User: A tyrosine on one helix of my target meets both a helix and a loop of a 90-residue minibinder. The target is the histone-lysine N-methyltransferase SETMAR from Ecdysozoa, possibly just one domain of it.

Target sequence: MDKKQIRTIFLYEFKLGRKAAETARNINHVFGESTTSERTVQHWFKIFRGGDESLEDKEGKHMSKMTRVQL

Starting binder: MSEEERRKARKLRASLEYLMAILEGIIKYPDDNAPKSLFRSIRKHFKKAPKKVKKISSKEYKKELEEEVKEFKKLMKEAKKIEKKAKAKQ

Computed backbone of the complex, before any changes:
């Protein structure tokens, strides 16, 4: 199971208002033990709360082409 | 039905219901563009459920889970349709 799949599930869980511990439990129950951790889910929820609207690097894998805007 | 069989049936139900919850999230938030790999993972973990349900000895549990398998298939079709429509807009 790749990181994009898991991150997408985190996003749905975040938008549905589910807690990080519950999210990690559900993912591990269905997709296998140790698929993720509460710390990993908390990390992504913090990113989402911070207003990071980019779920992917710009233009796929060309992350070096453009940095986040800091004036 | 044995205690072990009952435990396995409850685990199967919980797994199936969470897969359906993910599909409902895809349907509710179409602009988030669920990747094809997510649909493949959902299908992979669902694939054995119909066979496992057929082996359940309790007629009551079996009937309940057969209805959930039907509901899953409807949600899977709907989620795929919504994802296809959302991708066509981009």
């Amino acid at each position: 199971m790749d990181k994009k799949q898991i991150r997408t599930i985190f996003l749905y869980e975040f938008k549905l208002g589910r807690k990080a511990a519950e999210t990690a439990r559900n993912i591990n129950h269905v997709f296998g033990e140790s698929t993720t951790s509460e710390r990993t889910v908390q990390h992504w929820f913090k990113i989402f709360r911070g207003g990071d609207e980019s779920l992917e690097d710009k233009e796929g894998k060309h992350m070096s082409k453009m940095t986040r805007v800091q004036l | 039905m044995s205690e072990e069989e009952r435990r396995k049936a409850r685990k199967l139900r919980a797994s199936l219901e969470y897969l359906m919850a993910i599909l409902e999230g895809i349907i509710k938030y179409p602009d988030d563009n669920a990747p094809k790999s997510l649909f493949r993972s959902i299908r992979k973990h669902f694939k054995k459920a119909p066979k496992k349900v057929k082996k359940i000895s309790s007629k009551e549990y079996k009937k309940e889970l057969e209805e959930e398998v039907k509901e899953f298939k409807k949600l899977m079709k709907e989620a795929k349709k919504i994802e296809k429509k959302a991708k066509a807009k981009q």

How do they fit together?

Model: That tyrosine is Tyr12, on a largely helical target surface. The binder's first helix runs from there past target Ile9, Phe31 and Val30 to His29. The following loop reaches target Lys15, and the second helix lies against target Gln5. The structures are computed, and so is every verdict on whether a swap helps, hurts or leaves binding alone; nothing is measured.

User: With the starting binder as the parent sequence, what does L19K+I26L do?

Model: Binder Leu19 rests on target Val30 and Phe31, and binder Ile26 on target Tyr12. Predicted affinity decreases sharply, and no reliable pose emerges. Lysine probably suits that nonpolar patch poorly, though either swap could be responsible.

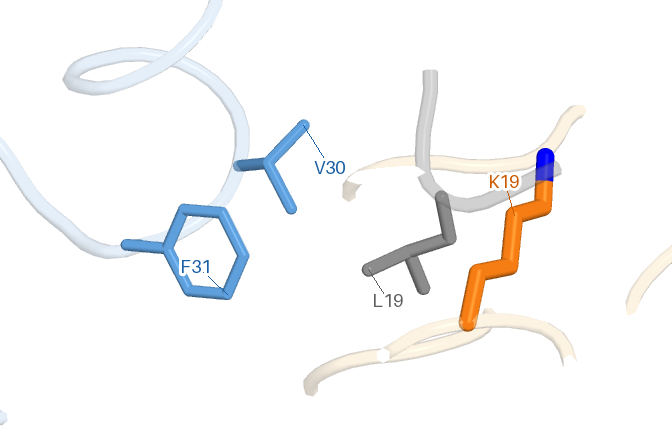
L19K on the parent pose beside target Val30 and Phe31, with the old side chain gray, the new one orange and target residues blue. These views use one predicted model apiece and draw its polar contacts as dashes; the text follows the consensus of the predictions, so the two can differ.

User: What about G25Y+S41F?

Model: Binder Gly25 only grazes target Tyr12, while binder Ser41 hydrogen-bonds to target Gln5. The calculation strongly disfavors this variant and cannot place it with confidence. Both swaps put rings where small residues sit, so crowding is plausible.

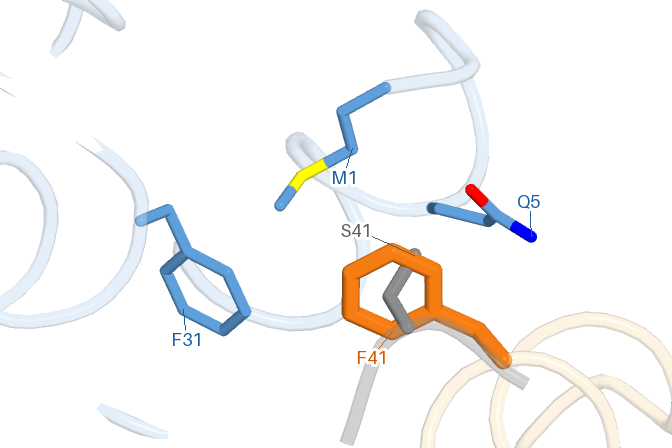
S41F beside target Met1, Gln5 and Phe31.

User: And L38V alone?

Model: Leu38, on the binder's second helix, lies against target Gln5 and Ile9. Valine is computed to be very unfavorable, leaving the pose uncertain. It is still nonpolar, but its shorter, branched side chain may lack the necessary reach.

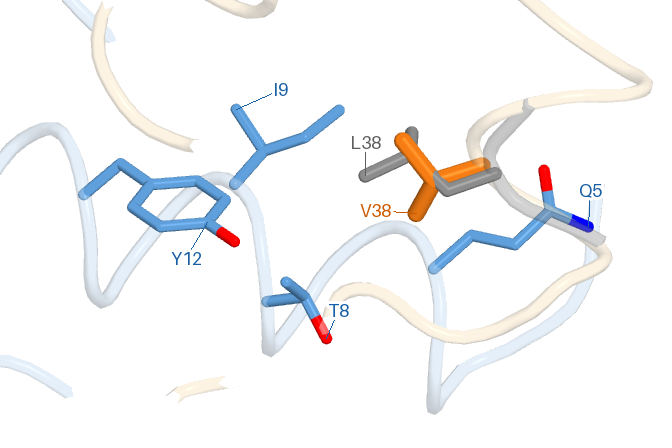
L38V on the parent pose, with target Gln5, Thr8, Ile9 and Tyr12.

User: How does P35A fare?

Model: Pro35, in the binder's loop, sits against target Thr8. Predicted affinity decreases. Alanine merely brushes target Thr8 and Tyr12. Binder Tyr29 also loses its hydrogen bond to the backbone of target Lys15 and its contact with target Leu16, and binder Asp32 loses its salt bridge to that lysine. Proline's rigidity may hold the loop in position.

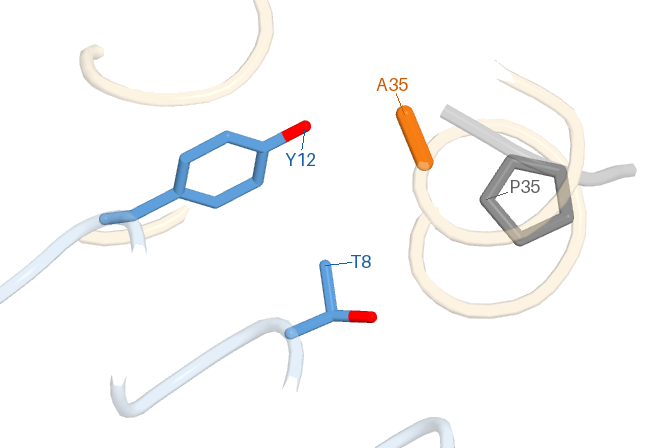
P35A near target Thr8 and Tyr12, with the parent laid onto the new pose.

User: What happens with A34F+S37Q?

Model: Ala34 in the binder's loop lightly touches target Thr8 and Tyr12, and Ser37 on its second helix hydrogen-bonds to target Asp2. The pair is heavily disfavored by the calculation. With no dependable pose, excess bulk at either position is only a guess.

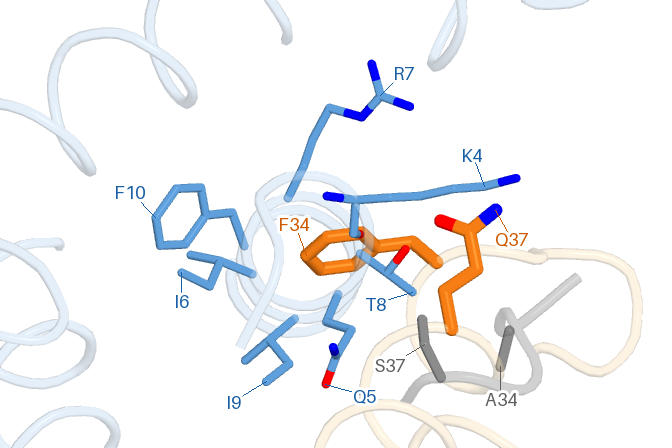
A34F+S37Q on the parent pose, along target Lys4 through Phe10.

User: And I26W+S37N?

Model: Binder Ile26 contacts target Tyr12, and binder Ser37 has its bond to target Asp2. Predicted affinity decreases greatly, and the binder has no trustworthy placement. Tryptophan may crowd the tyrosine, or asparagine may fit poorly where serine sits.

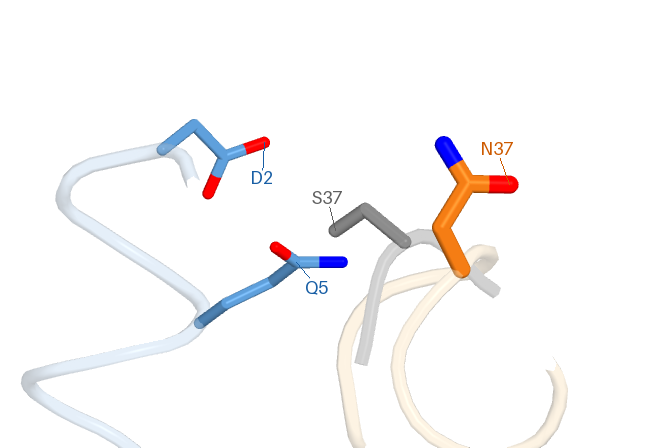
S37N beside target Asp2 and Gln5.

User: What does S37H do by itself?

Model: It replaces only the serine bonded to target Asp2. This is computed to be highly unfavorable, with no convincing pose. Glutamine, asparagine and histidine are all larger than serine, which suggests a need for a small residue, although only histidine is tested alone.

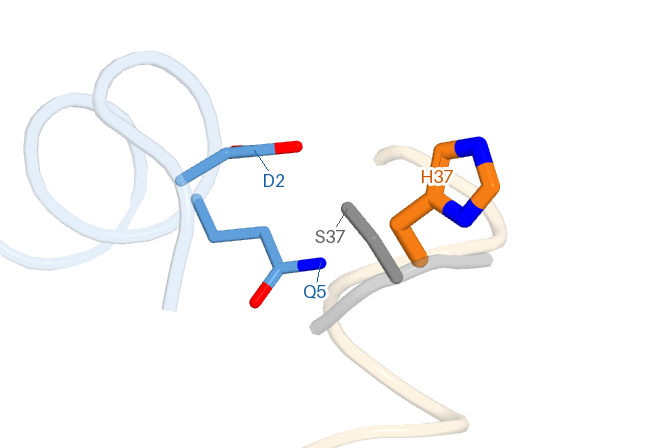
S37H beside target Asp2 and Gln5.

User: How about Y29W+L38K?

Model: The binder's loop residue Tyr29 lies against target Tyr12, Lys15 and Leu16 and bonds to that lysine's backbone. Binder Leu38 covers target Gln5 and Ile9. The calculation strongly disfavors the variant, and its pose is unresolved. Losing the tyrosine hydroxyl or placing a charge beside the target's isoleucine could each contribute.

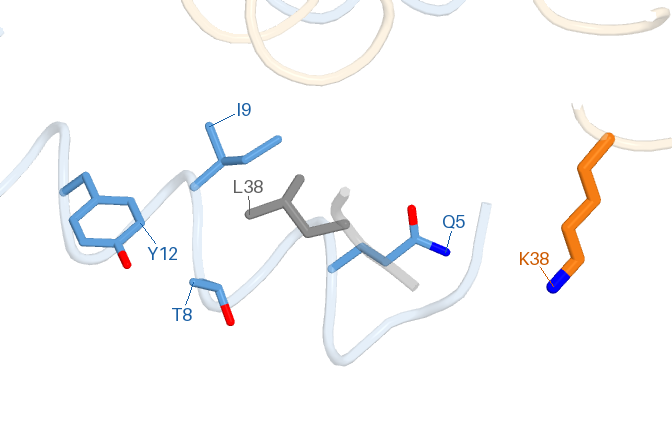
L38K on the parent pose, with target Gln5, Thr8, Ile9 and Tyr12.

User: What about K11R+Y18F?

Model: Both are on the binder's first helix. Lys11 touches target His29 and bonds to it through the backbone. Binder Tyr18 lies among target Glu13, Asn26, Ile27 and Val30, hydrogen-bonding to the glutamate. Predicted affinity increases, and this variant becomes the parent sequence.

Binder Arg11 keeps the lysine's contacts. Binder Phe18 gives up the hydrogen bond, keeps the packing and adds target Phe31, while binder Tyr29 slips off target Leu16. A ring without a hydroxyl may settle better into this partly nonpolar site, but this variant cannot separate the two swaps.

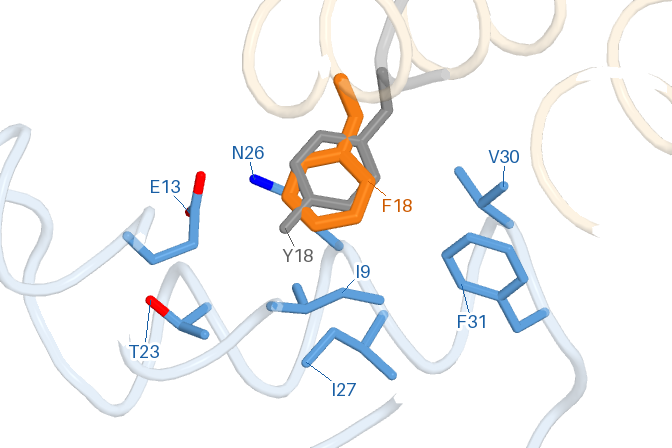
Y18F among target Glu13, Asn26, Ile27, Val30 and Phe31.

User: From that parent sequence, what does I22F do?

Model: Ile22, on the binder's first helix, nestles against target Ile9 and Phe31. Predicted affinity decreases steeply. The new ring meets target Thr8, Ile9 and Tyr12, and both it and binder Phe18 are now out of contact with target Phe31. Binder Tyr29 trades its bond to target Lys15 for a backbone bond to target Tyr12. The ring seems too large to fit without disturbing its neighbors.

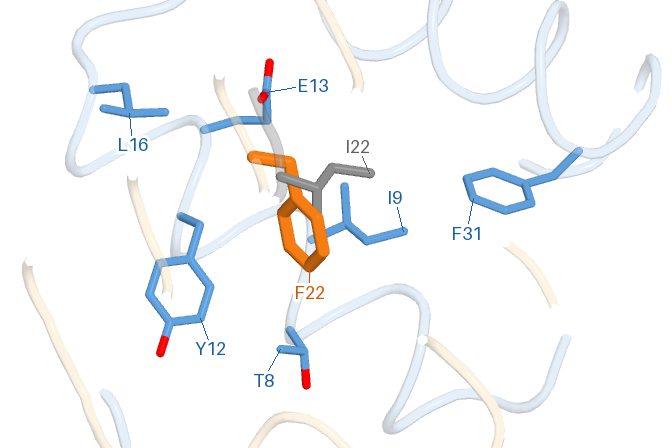
I22F with target Thr8, Ile9, Tyr12 and Phe31.

User: And L19M?

Model: In this parent, binder Leu19 rests on target Val30. Methionine is computed to be very unfavorable and yields no reliable pose. Contacts cannot explain so large an effect from so mild a swap, though leucine's branched shape may matter.

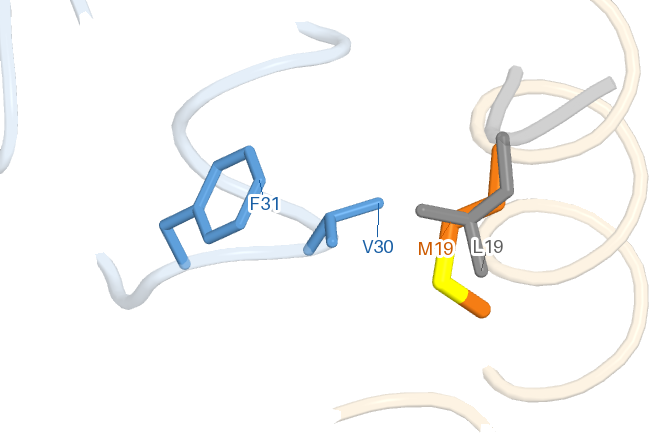
L19M beside target Val30 and Phe31.

User: What happens with L19A+A21S?

Model: Binder Leu19 contacts target Val30, while binder Ala21 skims target Glu13, Leu16 and Arg18. The pair is strongly disfavored by the calculation. Binder Ser21 gains a hydrogen bond to target Glu13, but binder Ala19 makes no lasting contact. Binder Phe18 and Ile22 leave target Phe31, and binder Arg11 loses its bond to target His29. Losing leucine is the likelier cause, given the other variants there, but it is not isolated.

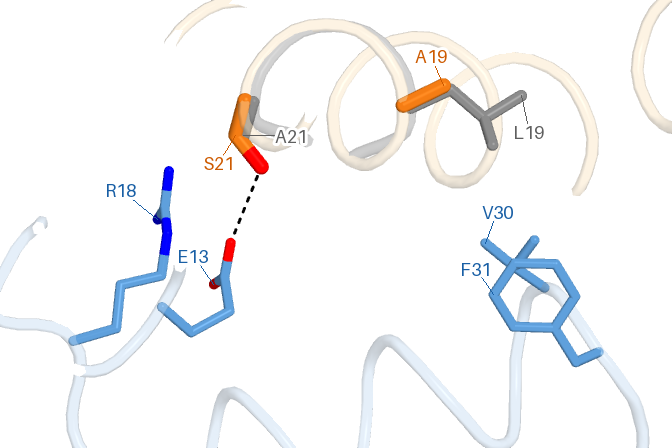
L19A+A21S with target Glu13, Arg18, Val30 and Phe31.

User: How does L38T fare?

Model: Binder Leu38 now lies across target Gln5, Thr8 and Ile9. There is a large decrease in predicted affinity. Threonine scarcely reaches the glutamine and isoleucine, so, like valine, it is probably too short.

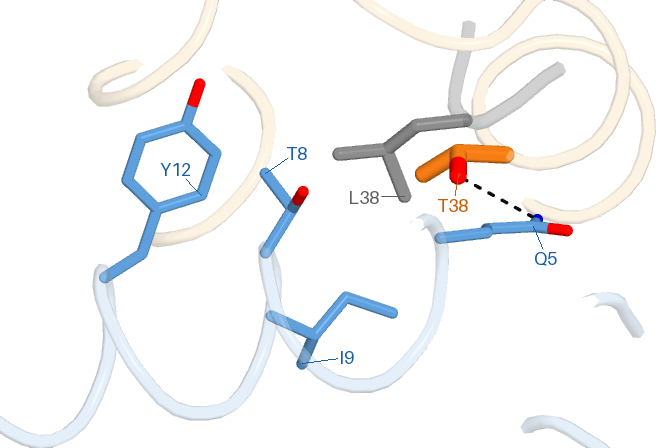
L38T with target Gln5, Thr8, Ile9 and Tyr12.

User: And A34T+L38A?

Model: Binder Ala34 sits against target Tyr12 in this parent, and binder Leu38 against target Gln5, Thr8 and Ile9. The combination is computed to be highly unfavorable, with no settled pose. Trimming the leucine probably leaves a gap, though threonine may add its own cost.

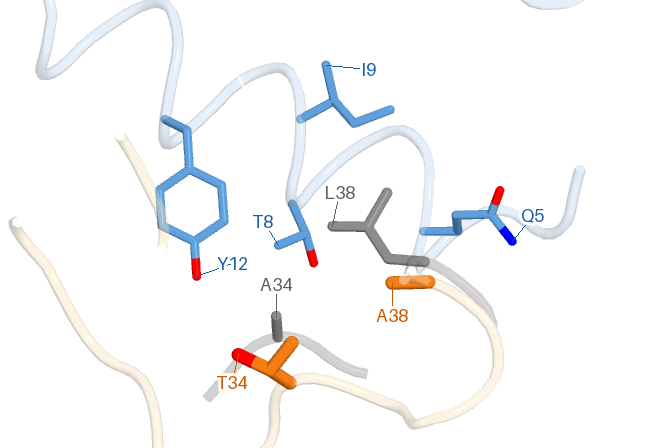
A34T+L38A on the parent pose, with target Gln5, Thr8, Ile9 and Tyr12.

User: What about L38E?

Model: This replaces the same leucine over target Gln5, Thr8 and Ile9. The calculation heavily disfavors it and finds no dependable placement. Glutamate has length but carries a charge, so the position appears to need both reach and nonpolar character.

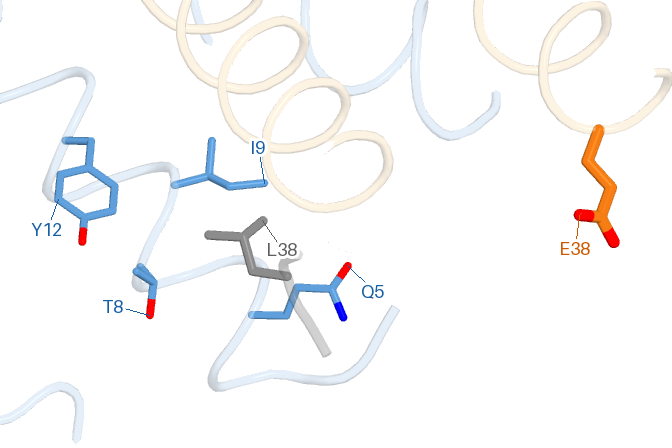
L38E on the parent pose, with target Gln5, Thr8, Ile9 and Tyr12.

User: What does F18Y do, with binder Arg11 retained?

Model: Binder Phe18 touches target Glu13, Asn26, Ile27, Val30 and Phe31. With tyrosine restored, predicted affinity decreases. The bond to target Glu13 returns, as does binder Tyr29's contact with target Leu16, but the ring leaves target Phe31 and binder His45 loses its hold on target Val30. This isolates a benefit from phenylalanine, probably because the packing outweighs the hydrogen bond.

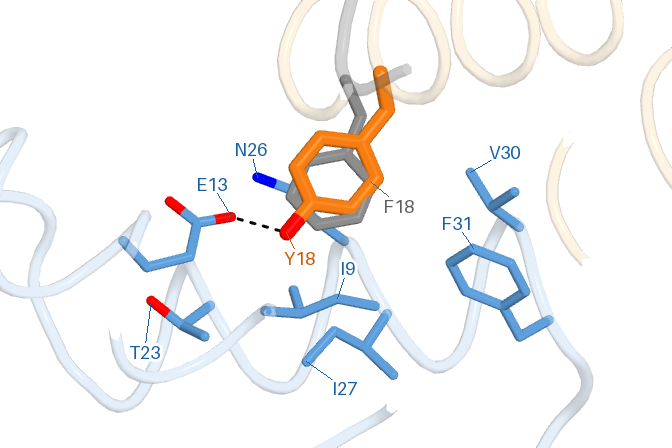
F18Y among target Glu13, Asn26, Ile27, Val30 and Phe31.

User: And I22T?

Model: Binder Ile22 spans target Ile9 and Phe31. Threonine is computed to be very unfavorable. It loses both contacts and only grazes target Tyr12, although binder Phe18 picks up target Ile9. Taken with I22F, this suggests that a medium-sized nonpolar side chain fits best.

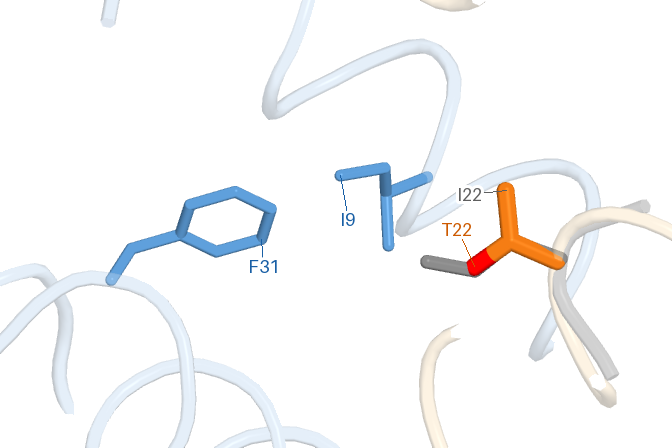
I22T beside target Ile9 and Phe31.

User: How about A21E?

Model: Ala21, on the binder's first helix, makes only glancing contact with target Glu13, Leu16 and Arg18. The swap is favored by the calculation and joins the parent sequence. Binder Glu21 lies against target Glu13 and Arg18 and forms a salt bridge with the arginine. That pairing and the added packing apparently outweigh repulsion between the glutamates.

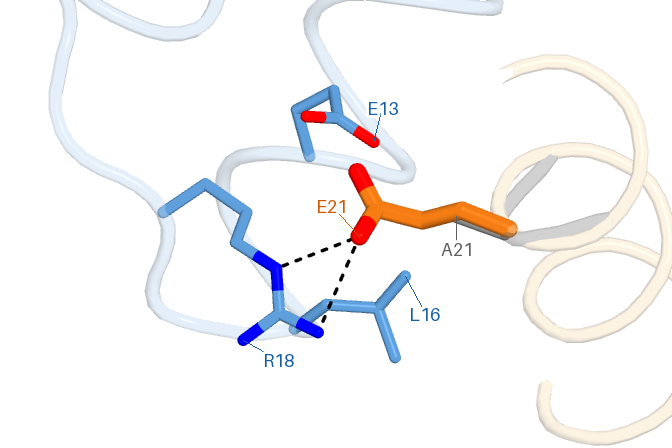
A21E with target Glu13, Leu16 and Arg18.

User: What happens with S15M+E67K?

Model: Ser15 on the binder's first helix hydrogen-bonds to target His29, while Glu67 on its third helix has no stable target contact. Predicted affinity decreases sharply. Neither new residue holds on to the target, and the pose shifts. Binder Arg11 loses its bond to target His29, and binder Glu21 and Ala34 lose their packing against target Glu13 and Tyr12, respectively. The missing serine bond is a plausible cause, but the charge reversal could also matter.

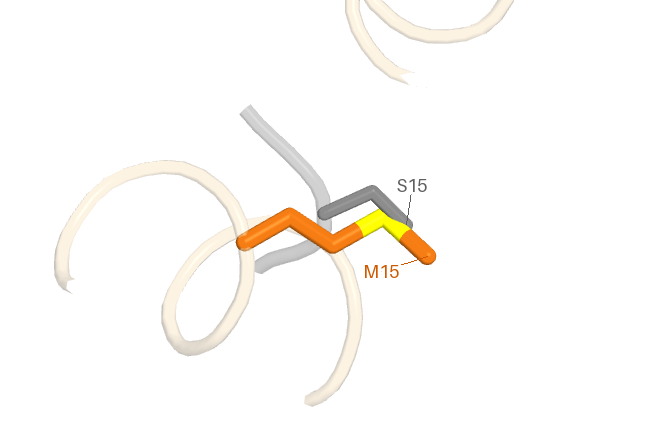
S15M, with the parent laid onto the new pose.

User: Which design comes out best, and what does this target want from a binder?

Model: The best carries K11R+Y18F+A21E. Its predicted affinity is far above that of the start, and its interface is modelled with confidence.

Final binder: MSEEERRKARRLRASLEFLMEILEGIIKYPDDNAPKSLFRSIRKHFKKAPKKVKKISSKEYKKELEEEVKEFKKLMKEAKKIEKKAKAKQ

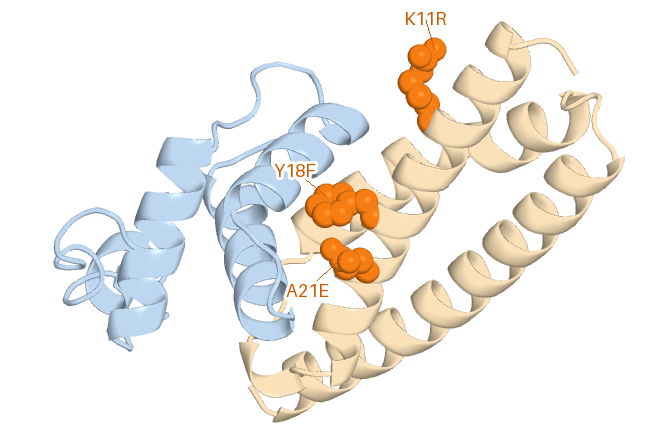
The final complex, with the target pale blue, the binder pale orange and the K11R+Y18F+A21E side chains as orange spheres.

The predictions favor a closely fitted nonpolar core over target Ile9, Val30 and Phe31, supplied by binder Phe18, Leu19, Ile22 and Leu38. Phenylalanine is preferred to tyrosine at 18, and even nonpolar substitutes are disfavored at the other three. At the edge, they favor glutamate at binder position 21, facing target Arg18, along with Pro35 in the binder's loop and the small Ser37 just beyond it.

The evidence is weaker for binder Ser15 and Ser41, which bond to target His29 and Gln5, and for binder Gly25, Ile26, Tyr29 and Ala34 around target Tyr12. Keeping them looks prudent, but they change only in pairs, and binder Arg11 has no demonstrated benefit of its own. The predictions argue against shortening, enlarging or charging the core side chains, removing the loop's proline, and adding bulk at binder position 37.